# Side-chain swaps in a nanobody against a Minwuia F420-dependent oxidoreductase

Target, a TIGR03668 family PPOX class F420-dependent oxidoreductase from Minwuia: MISKEEREFVLRRPLGHLGTADAGAAPHVMPVCFALEAAEIFIPIDEKPKGGDIRRLKRLRNIADNPRVCLMVDRYDPDWSGLGWVMLRGAAAIWERAADRAGAIELLRARYVQYQSMDLETRPLIVIRVDNVSSWGDLSR

Starting binder, a 115-residue nanobody: EVQLVESGGGLVQAGESLRLSCAASGSISDFVAVGWYRQPPGKQREGVAAIVQDVITNYAESVKGRFAISKANAKNTVYLQMNSLRPEDTAVYYCKVIRGGRVYWGQGTQVTVSS

This is the structural model for those sequences.
Amino acid sequence: MISKEEREFVLRRPLGHLGTADAGAAPHVMPVCFALEAAEIFIPIDEKPKGGDIRRLKRLRNIADNPRVCLMVDRYDPDWSGLGWVMLRGAAAIWERAADRAGAIELLRARYVQYQSMDLETRPLIVIRVDNVSSWGDLSR
Amino acid sequence: EVQLVESGGGLVQAGESLRLSCAASGSISDFVAVGWYRQPPGKQREGVAAIVQDVITNYAESVKGRFAISKANAKNTVYLQMNSLRPEDTAVYYCKVIRGGRVYWGQGTQVTVSS
């Protein structure tokens, strides 16, 4: 369950850090754009694959091998009373059907105007069903 | 189902202002995103402004500083204040909302800005 304060902290931040791991627990972390609705996180594939199969992306291969993932959203402040973070953990799935993805794509385009000109409809979508939340610090801003 | 009805469009001179309204049949406090899109003549529909989950307000670069989106939850209405209008703002303007994973569009209202 994501509290109102945790949800607002996450939504105010445009960037999260997605953690995945392969079957051997080798970790991978990268910055992602995301949307959050209810207990689901939607992460688009916004990289243009250079001559390769989009499914060779490390995060997609990892999720196929190990669906346990984490999204970290944080704020650094040189005044440390202003530090804060929210960690959202859950099971990730890869959504490929257009009907399943349409609402999430439009929410992403509302959050990130840059996606309005980007072809997201032909790419898979990472969907995380959040089942655990932890947080720390000043989440009021 | 959500029904959206836009109003406030019309013919104006460059430099003038218009205020568009979008009346919603459902409670707009339940919408995860509310926004305005426009379709200029002969072009694809493009985003203009959005309020996303009450924490983010986005504008297209071409309208920043001139347009302002707002909403009145008690009136179930979304607004677009359009100031310093230019001929390139000529378009059909559509209200769009997202609720429960579904997208709803209004019928559109014509805005024409003459030079």

The site was largely helical. The binder's CDR2 loop met target Leu11, Arg12, Leu36, Ala110, Arg111 and Val113. CDR1 rested on target Glu37 and Leu107, CDR3 covered target Glu106 and Leu107, and the framework backbone hydrogen-bonded to target Gln116.

All structures and binding effects described here were predicted, not measured. Numbering is sequential along each chain and follows no antibody scheme. Every swap was made in the binder, on the best design so far.

## 1. p.Val55Ile and p.Gly101Lys

Val55 in CDR2 lay against target Leu11 and Arg12, while Gly101 in CDR3 only grazed target Glu37 and Gly103. Relative to the starting design, predicted binding was better, and both swaps were carried forward. Ile55 kept the valine's contacts and also reached target Glu8, whereas Lys101 merely brushed target Gly103. The larger aliphatic side chain may have improved packing, but neither swap was tested alone.

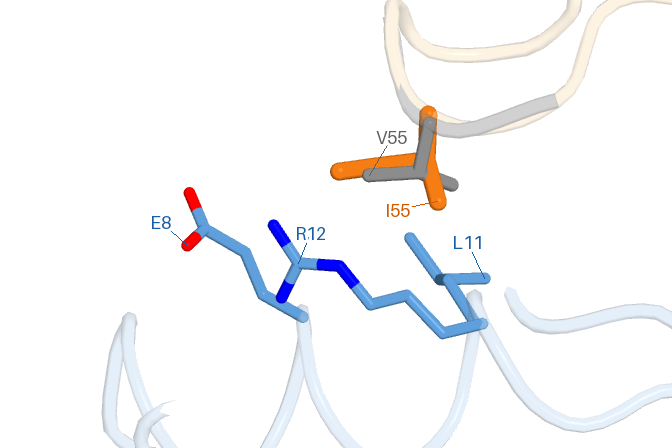
The p.Val55Ile swap, with the old side chain in gray, the new in orange, and target Glu8, Leu11 and Arg12 in blue. The close-ups each come from a single predicted structure, whose polar contacts are dashed; a bond that most other predictions lack is treated as absent in the text.

## 2. p.Asn58Ile and p.Tyr59Phe

In CDR2, Asn58 hydrogen-bonded to the backbone of target Ala110 and Arg111 and touched Val113; binder Tyr59 had no steady target contact. The model indicated impaired binding, and the pair was discarded. The variant could not be placed reliably. Isoleucine cannot reproduce the amide's hydrogen bonds, a plausible cause, although the lost tyrosine hydroxyl may also have mattered.

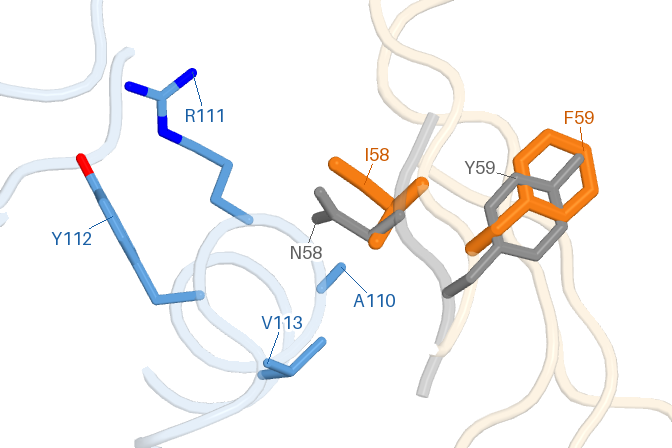
The p.Asn58Ile and p.Tyr59Phe swaps with target Ala110, Arg111, Tyr112 and Val113.

## 3. p.Ile55Met and p.Ile56Leu

Binder Ile55 contacted target Glu8, Leu11 and Arg12, and its CDR2 neighbor Ile56 leaned on target Arg111. Modelled binding held steady, and neither swap was kept. Both new residues preserved those contacts, suggesting tolerance of different hydrophobic shapes. Elsewhere, binder Gln53 gained contact with target Leu107, and binder Lys101 came near the like-charged target Arg101.

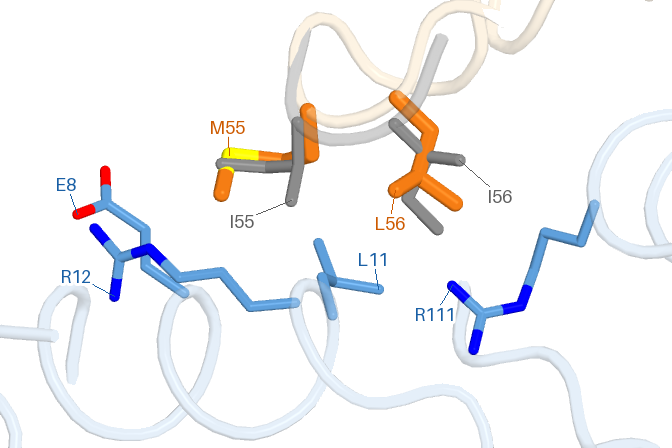
The p.Ile55Met and p.Ile56Leu swaps with target Glu8, Leu11, Arg12 and Arg111.

## 4. p.Tyr59Pro and p.Val103Phe

Binder Tyr59 had no consistent target partner, while Val103 in CDR3 rested on target Glu106. The variant's predicted affinity decreased sharply, and it was rejected. No dependable pose emerged. Proline may have distorted the backbone beside binder Asn58, or phenylalanine may have been too bulky for the valine's place.

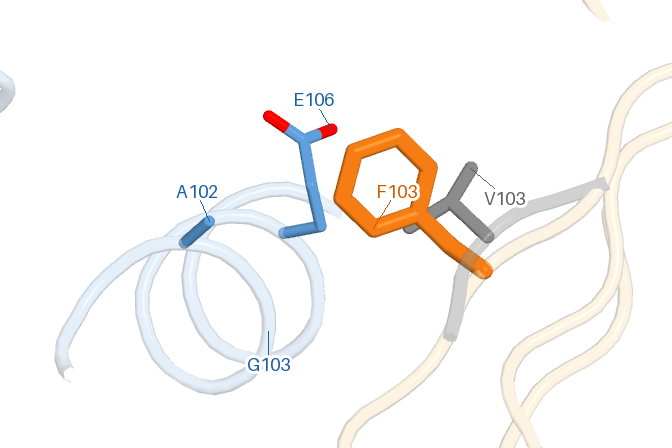
The p.Val103Phe swap with target Ala102, Gly103 and Glu106.

## 5. p.Thr57Ile

Thr57 sat between contacting CDR2 residues without steadily touching the target itself. Against the best design so far, the prediction was equivalent, and threonine stayed. Isoleucine also found no lasting partner, so its added hydrophobic surface probably went unused.

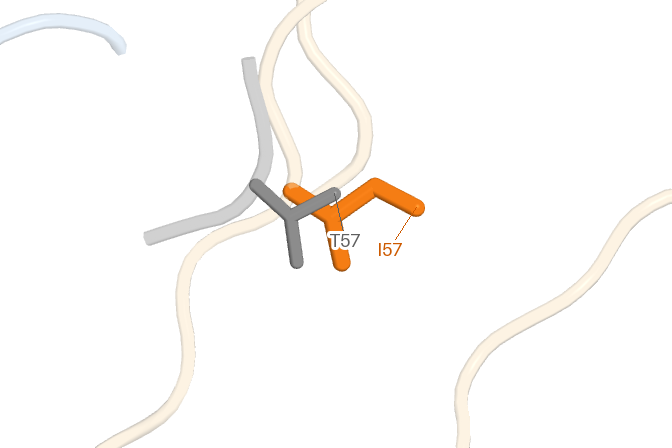
The p.Thr57Ile swap, with no target residue close enough to be drawn.

## 6. p.Ile98Trp

Ile98 in CDR3 lay against target Glu106. The model indicated unaltered binding, and the swap was not adopted. Trp98 instead contacted target Glu37 and Leu107, while binder Asn58 lost its contact with target Val113. The large ring appeared to exchange contacts without net benefit.

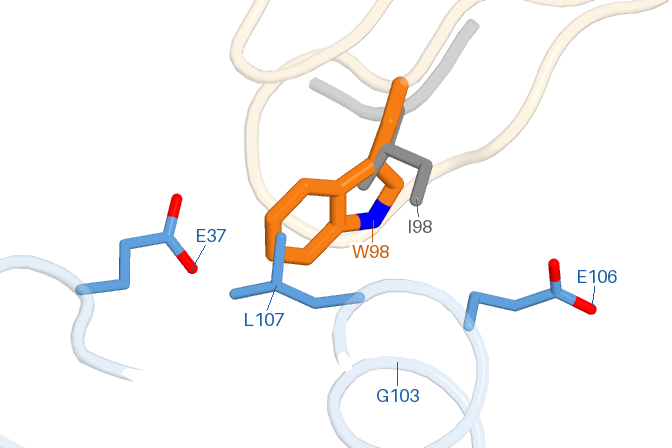
The p.Ile98Trp swap with target Glu37, Gly103, Glu106 and Leu107.

## 7. p.Ile55Ser and p.Ile98Phe

Binder Ile55 covered target Glu8, Leu11 and Arg12, and binder Ile98 met target Glu106. Modelled binding dropped steeply, so both isoleucines stayed. New contacts could not be assigned with confidence. Since position 98 had accepted tryptophan, loss of packing with the small, polar serine seemed the likelier cause, though phenylalanine could not be cleared.

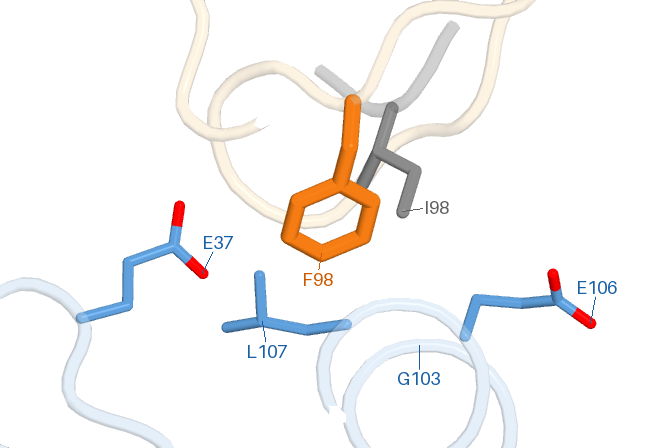
The p.Ile98Phe swap with target Glu37, Gly103, Glu106 and Leu107.

## 8. p.Lys96Asn and p.Val103Asn

Both CDR3 residues engaged target Glu106, Lys96 through a salt bridge and Val103 through packing. Predicted affinity decreased, and the variant was set aside. Its position on the target was uncertain. Neutral asparagines would remove both the charge pairing and a nonpolar contact, and either loss could have contributed.

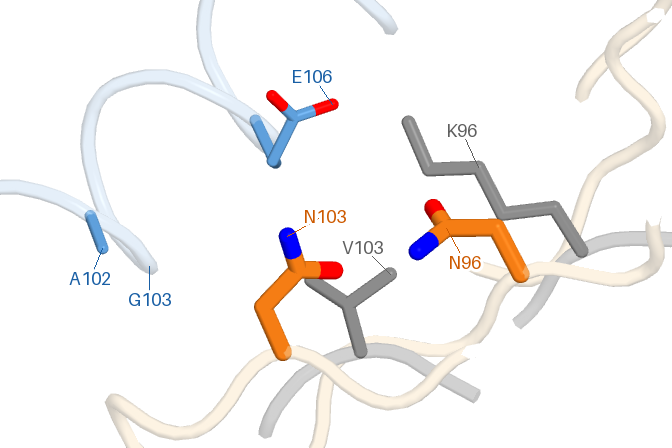
The p.Lys96Asn and p.Val103Asn swaps with target Ala102, Gly103 and Glu106.

## 9. p.Ile55Leu and p.Asn58Tyr

Binder Ile55 touched target Glu8, Leu11 and Arg12; binder Asn58 bonded to the target backbone at Ala110 and Arg111, beside Val113. Compared with the best design so far, predicted binding was far worse, and the pair was dropped. No reliable complex resulted. Leucine was a conservative change, so suspicion fell mainly on tyrosine, probably too large to reproduce asparagine's close hydrogen bonds.

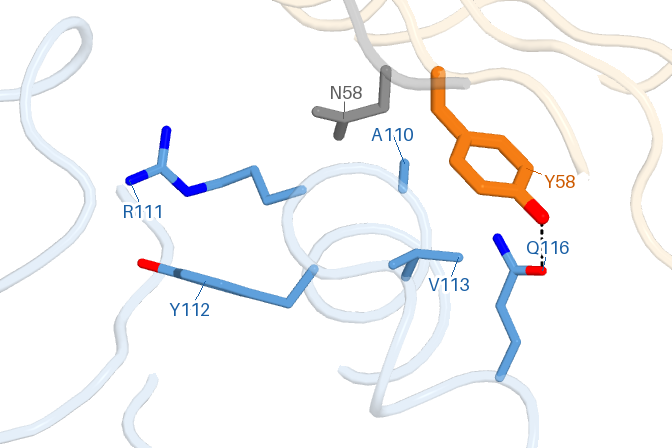
The p.Asn58Tyr swap with target Ala110, Arg111, Tyr112, Val113 and Gln116.

## 10. p.Ile56Glu and p.Ile98Ala

Binder Ile56 and Ile98 rested on target Arg111 and Glu106, respectively. The model indicated severely impaired binding, and neither swap was retained. The bound arrangement was unresolved. Glutamate could in principle pair with the arginine, but both swaps removed hydrophobic surface, which may have outweighed any attraction.

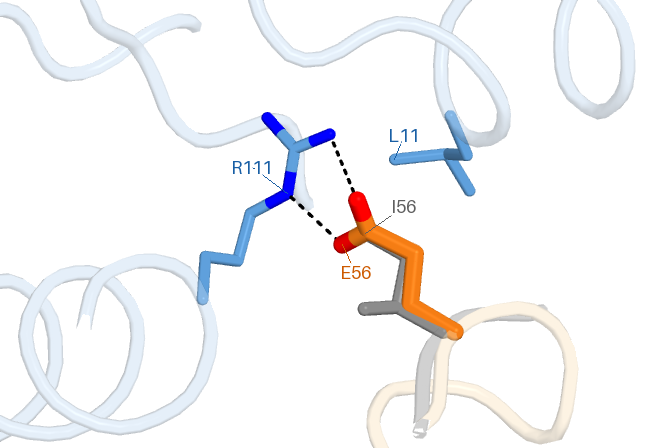
The p.Ile56Glu swap with target Leu11 and Arg111.

## 11. p.Val52Met and p.Asn58Val

Val52 in CDR2 sat on target Ala110, and binder Asn58 bonded to the backbone of that residue and target Arg111. Computed binding fell markedly, and the variant was discarded. It had no trustworthy pose. Methionine may have crowded the target helix, while valine offered no side-chain hydrogen bonds; these effects were not separated.

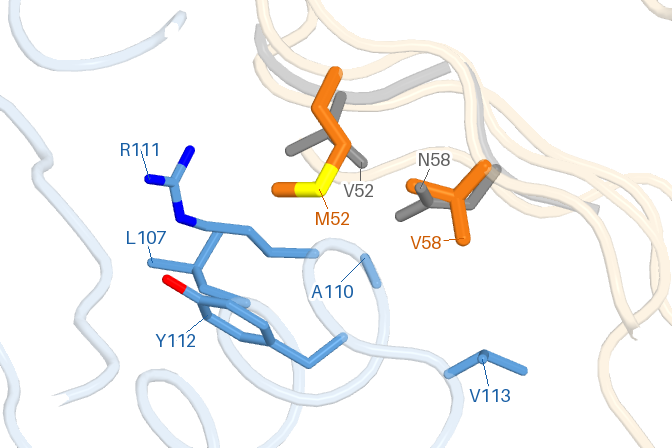
The p.Val52Met and p.Asn58Val swaps with target Leu107, Ala110, Arg111, Tyr112 and Val113.

## 12. p.Val52Thr and p.Tyr59Gly

Binder Val52 contacted target Ala110, whereas binder Tyr59 made no persistent target contact. Expected affinity decreased greatly, and both original residues stayed. The model could not settle on a placement. Threonine may have put a hydroxyl into a nonpolar contact, or glycine may have loosened the structure supporting CDR2.

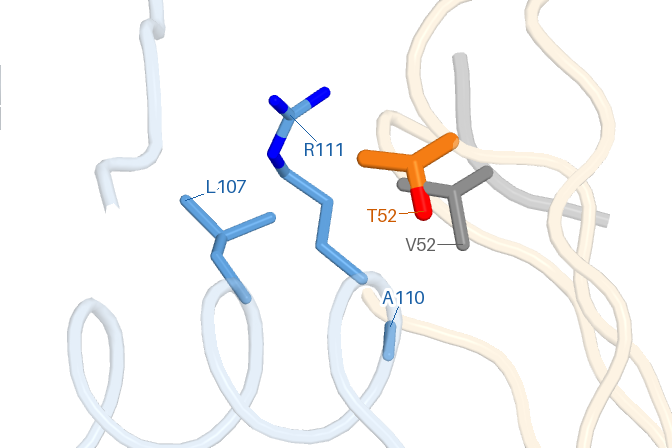
The p.Val52Thr swap with target Leu107, Ala110 and Arg111.

## 13. p.Val103Ala

Binder Val103 leaned against target Glu106. The variant was predicted to be equivalent to the best design so far and was not carried forward. Ala103 still touched the glutamate, suggesting that valine's branches added little there.

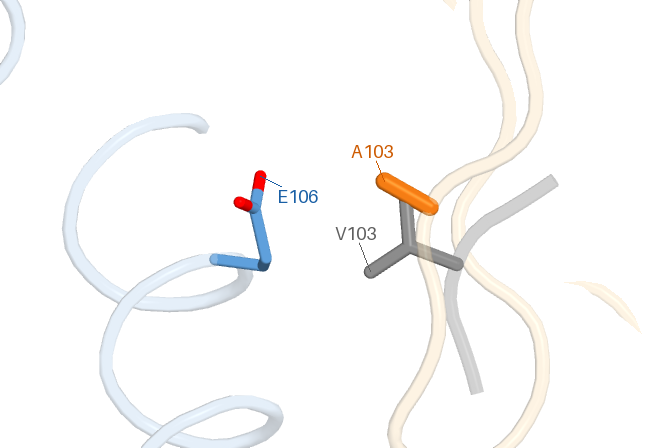
The p.Val103Ala swap with target Glu106.

## 14. p.Gln53Asn

Gln53 in CDR2 touched target Leu11 and hydrogen-bonded to target Glu37 and the backbone of target Leu36. The model indicated greatly improved binding, and this became the best design so far.

Asn53 kept the Leu11 and Leu36 interactions but gave up the bond to Glu37, which now bonded to the backbone of binder Gly100. Binder Ala50 gained contact with target Ala110, and binder Ile56 with target Leu11, while binder Ile55 lost target Arg12. An amide shorter by one methylene may have let the loops settle closer while preserving the bond to the target backbone.

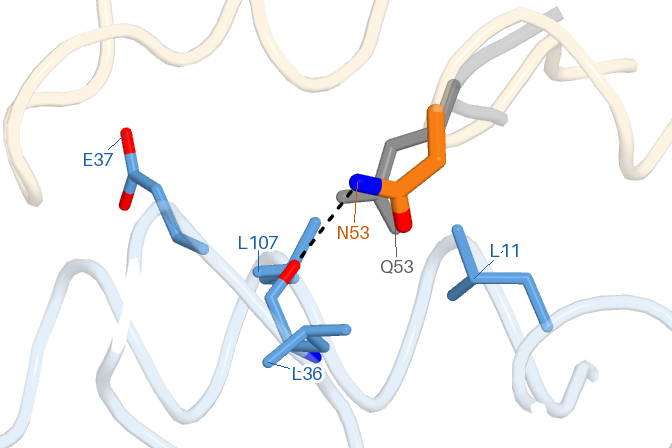
The p.Gln53Asn swap with target Leu11, Leu36, Glu37 and Leu107.

## 15. p.Val32Gly and p.Ile55Thr

Val32 in CDR1 lay against target Glu37 and Leu107, and binder Ile55 against target Glu8 and Leu11. Modelled binding dropped sharply, and the pair was rejected. The new geometry was uncertain. Glycine removed a side chain and threonine was smaller and more polar, so packing could have suffered at either position.

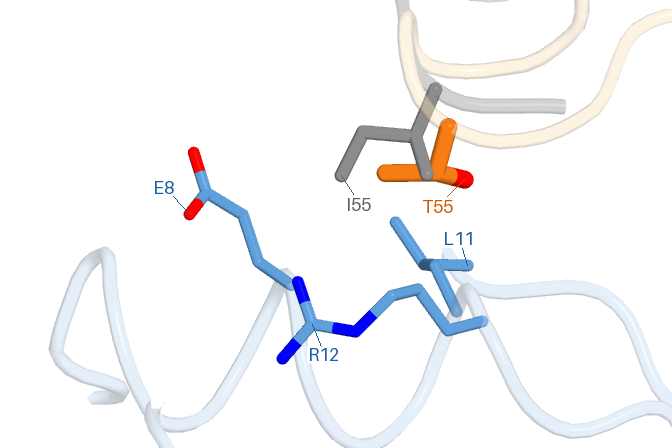
The p.Ile55Thr swap with target Glu8, Leu11 and Arg12.

## 16. p.Gly100Arg and p.Lys101Gly

Both CDR3 residues made backbone hydrogen bonds to target Glu37. By now, binder Lys101 also formed a salt bridge with target Glu40 and lay on target Phe42 and Trp95. Predicted affinity was maintained, and the swaps were not kept. Arg100 preserved its backbone bond, while Gly101 only skimmed target Glu37 and Gly103. The contacts did not explain why losing the lysine's interactions cost so little.

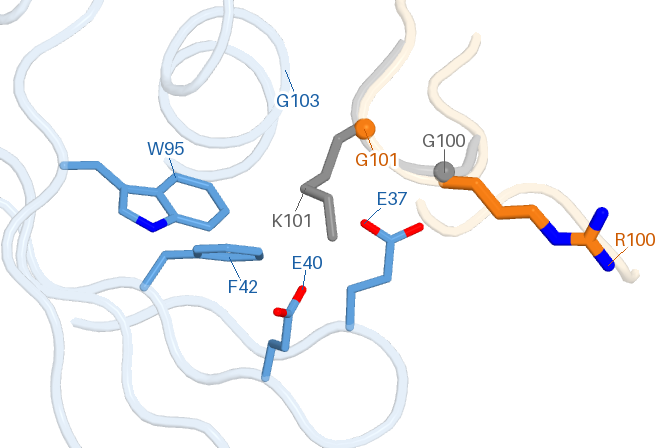
The p.Gly100Arg and p.Lys101Gly swaps with target Glu37, Glu40, Phe42, Trp95 and Gly103.

## 17. p.Ile98Ala

Binder Ile98 now spanned target Glu106 and Leu107. Against the best design so far, predicted binding was far worse, and isoleucine was retained. No convincing pose was obtained. Together with the earlier tolerance of tryptophan, this single swap suggested a need for hydrophobic bulk at position 98. Alanine alone might therefore have explained step 10, leaving the effect of p.Ile56Glu unknown.

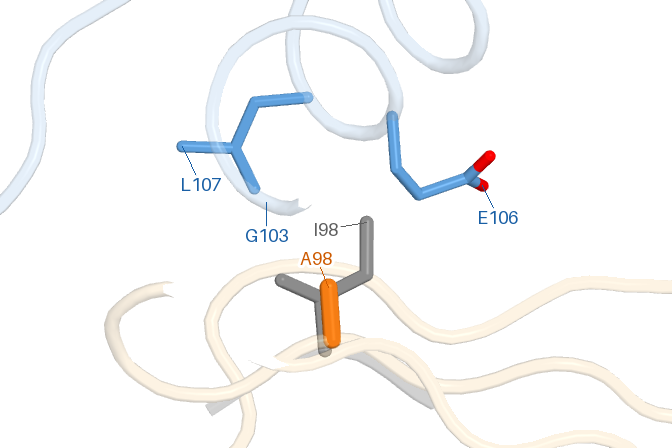
The p.Ile98Ala swap with target Gly103, Glu106 and Leu107.

## Final design and target preferences

The best design overall came from step 14 and carried p.Gln53Asn, p.Val55Ile and p.Gly101Lys. It was predicted to bind far better than the start, with moderate confidence in the modelled interface.

Final binder: EVQLVESGGGLVQAGESLRLSCAASGSISDFVAVGWYRQPPGKQREGVAAIVNDIITNYAESVKGRFAISKANAKNTVYLQMNSLRPEDTAVYYCKVIRGKRVYWGQGTQVTVSS

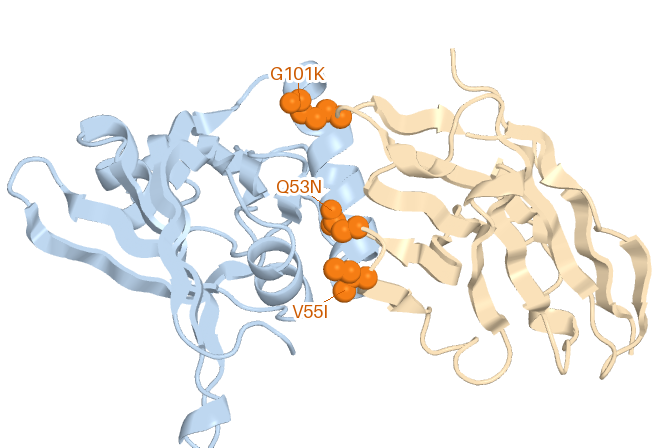
The final complex, with the target in pale blue, the binder in pale orange and side chains differing from the start as orange spheres.

The predictions favored short amides facing the target backbone. Binder Asn53, bonded to target Leu36, gave the only gain traceable to a single swap. Binder Asn58, bonded to target Ala110 and Arg111, also appeared worth keeping: every variant replacing it fared worse, although each carried a second swap.

Around these amides, the predictions favored hydrophobic packing. Binder position 98 needed bulk near target Leu107, accepting isoleucine or tryptophan but not alanine. Isoleucine or methionine suited binder position 55 against target Leu11, and isoleucine or leucine suited position 56 against target Arg111. Paired swaps gave weaker support for retaining binder Val32, Val52 and Tyr59, and the salt bridge from binder Lys96 to target Glu106. They likewise argued against small polar residues at position 55. Binder positions 57, 100, 101 and 103 tolerated some change, although variants with phenylalanine or asparagine at 103 fared poorly alongside other swaps.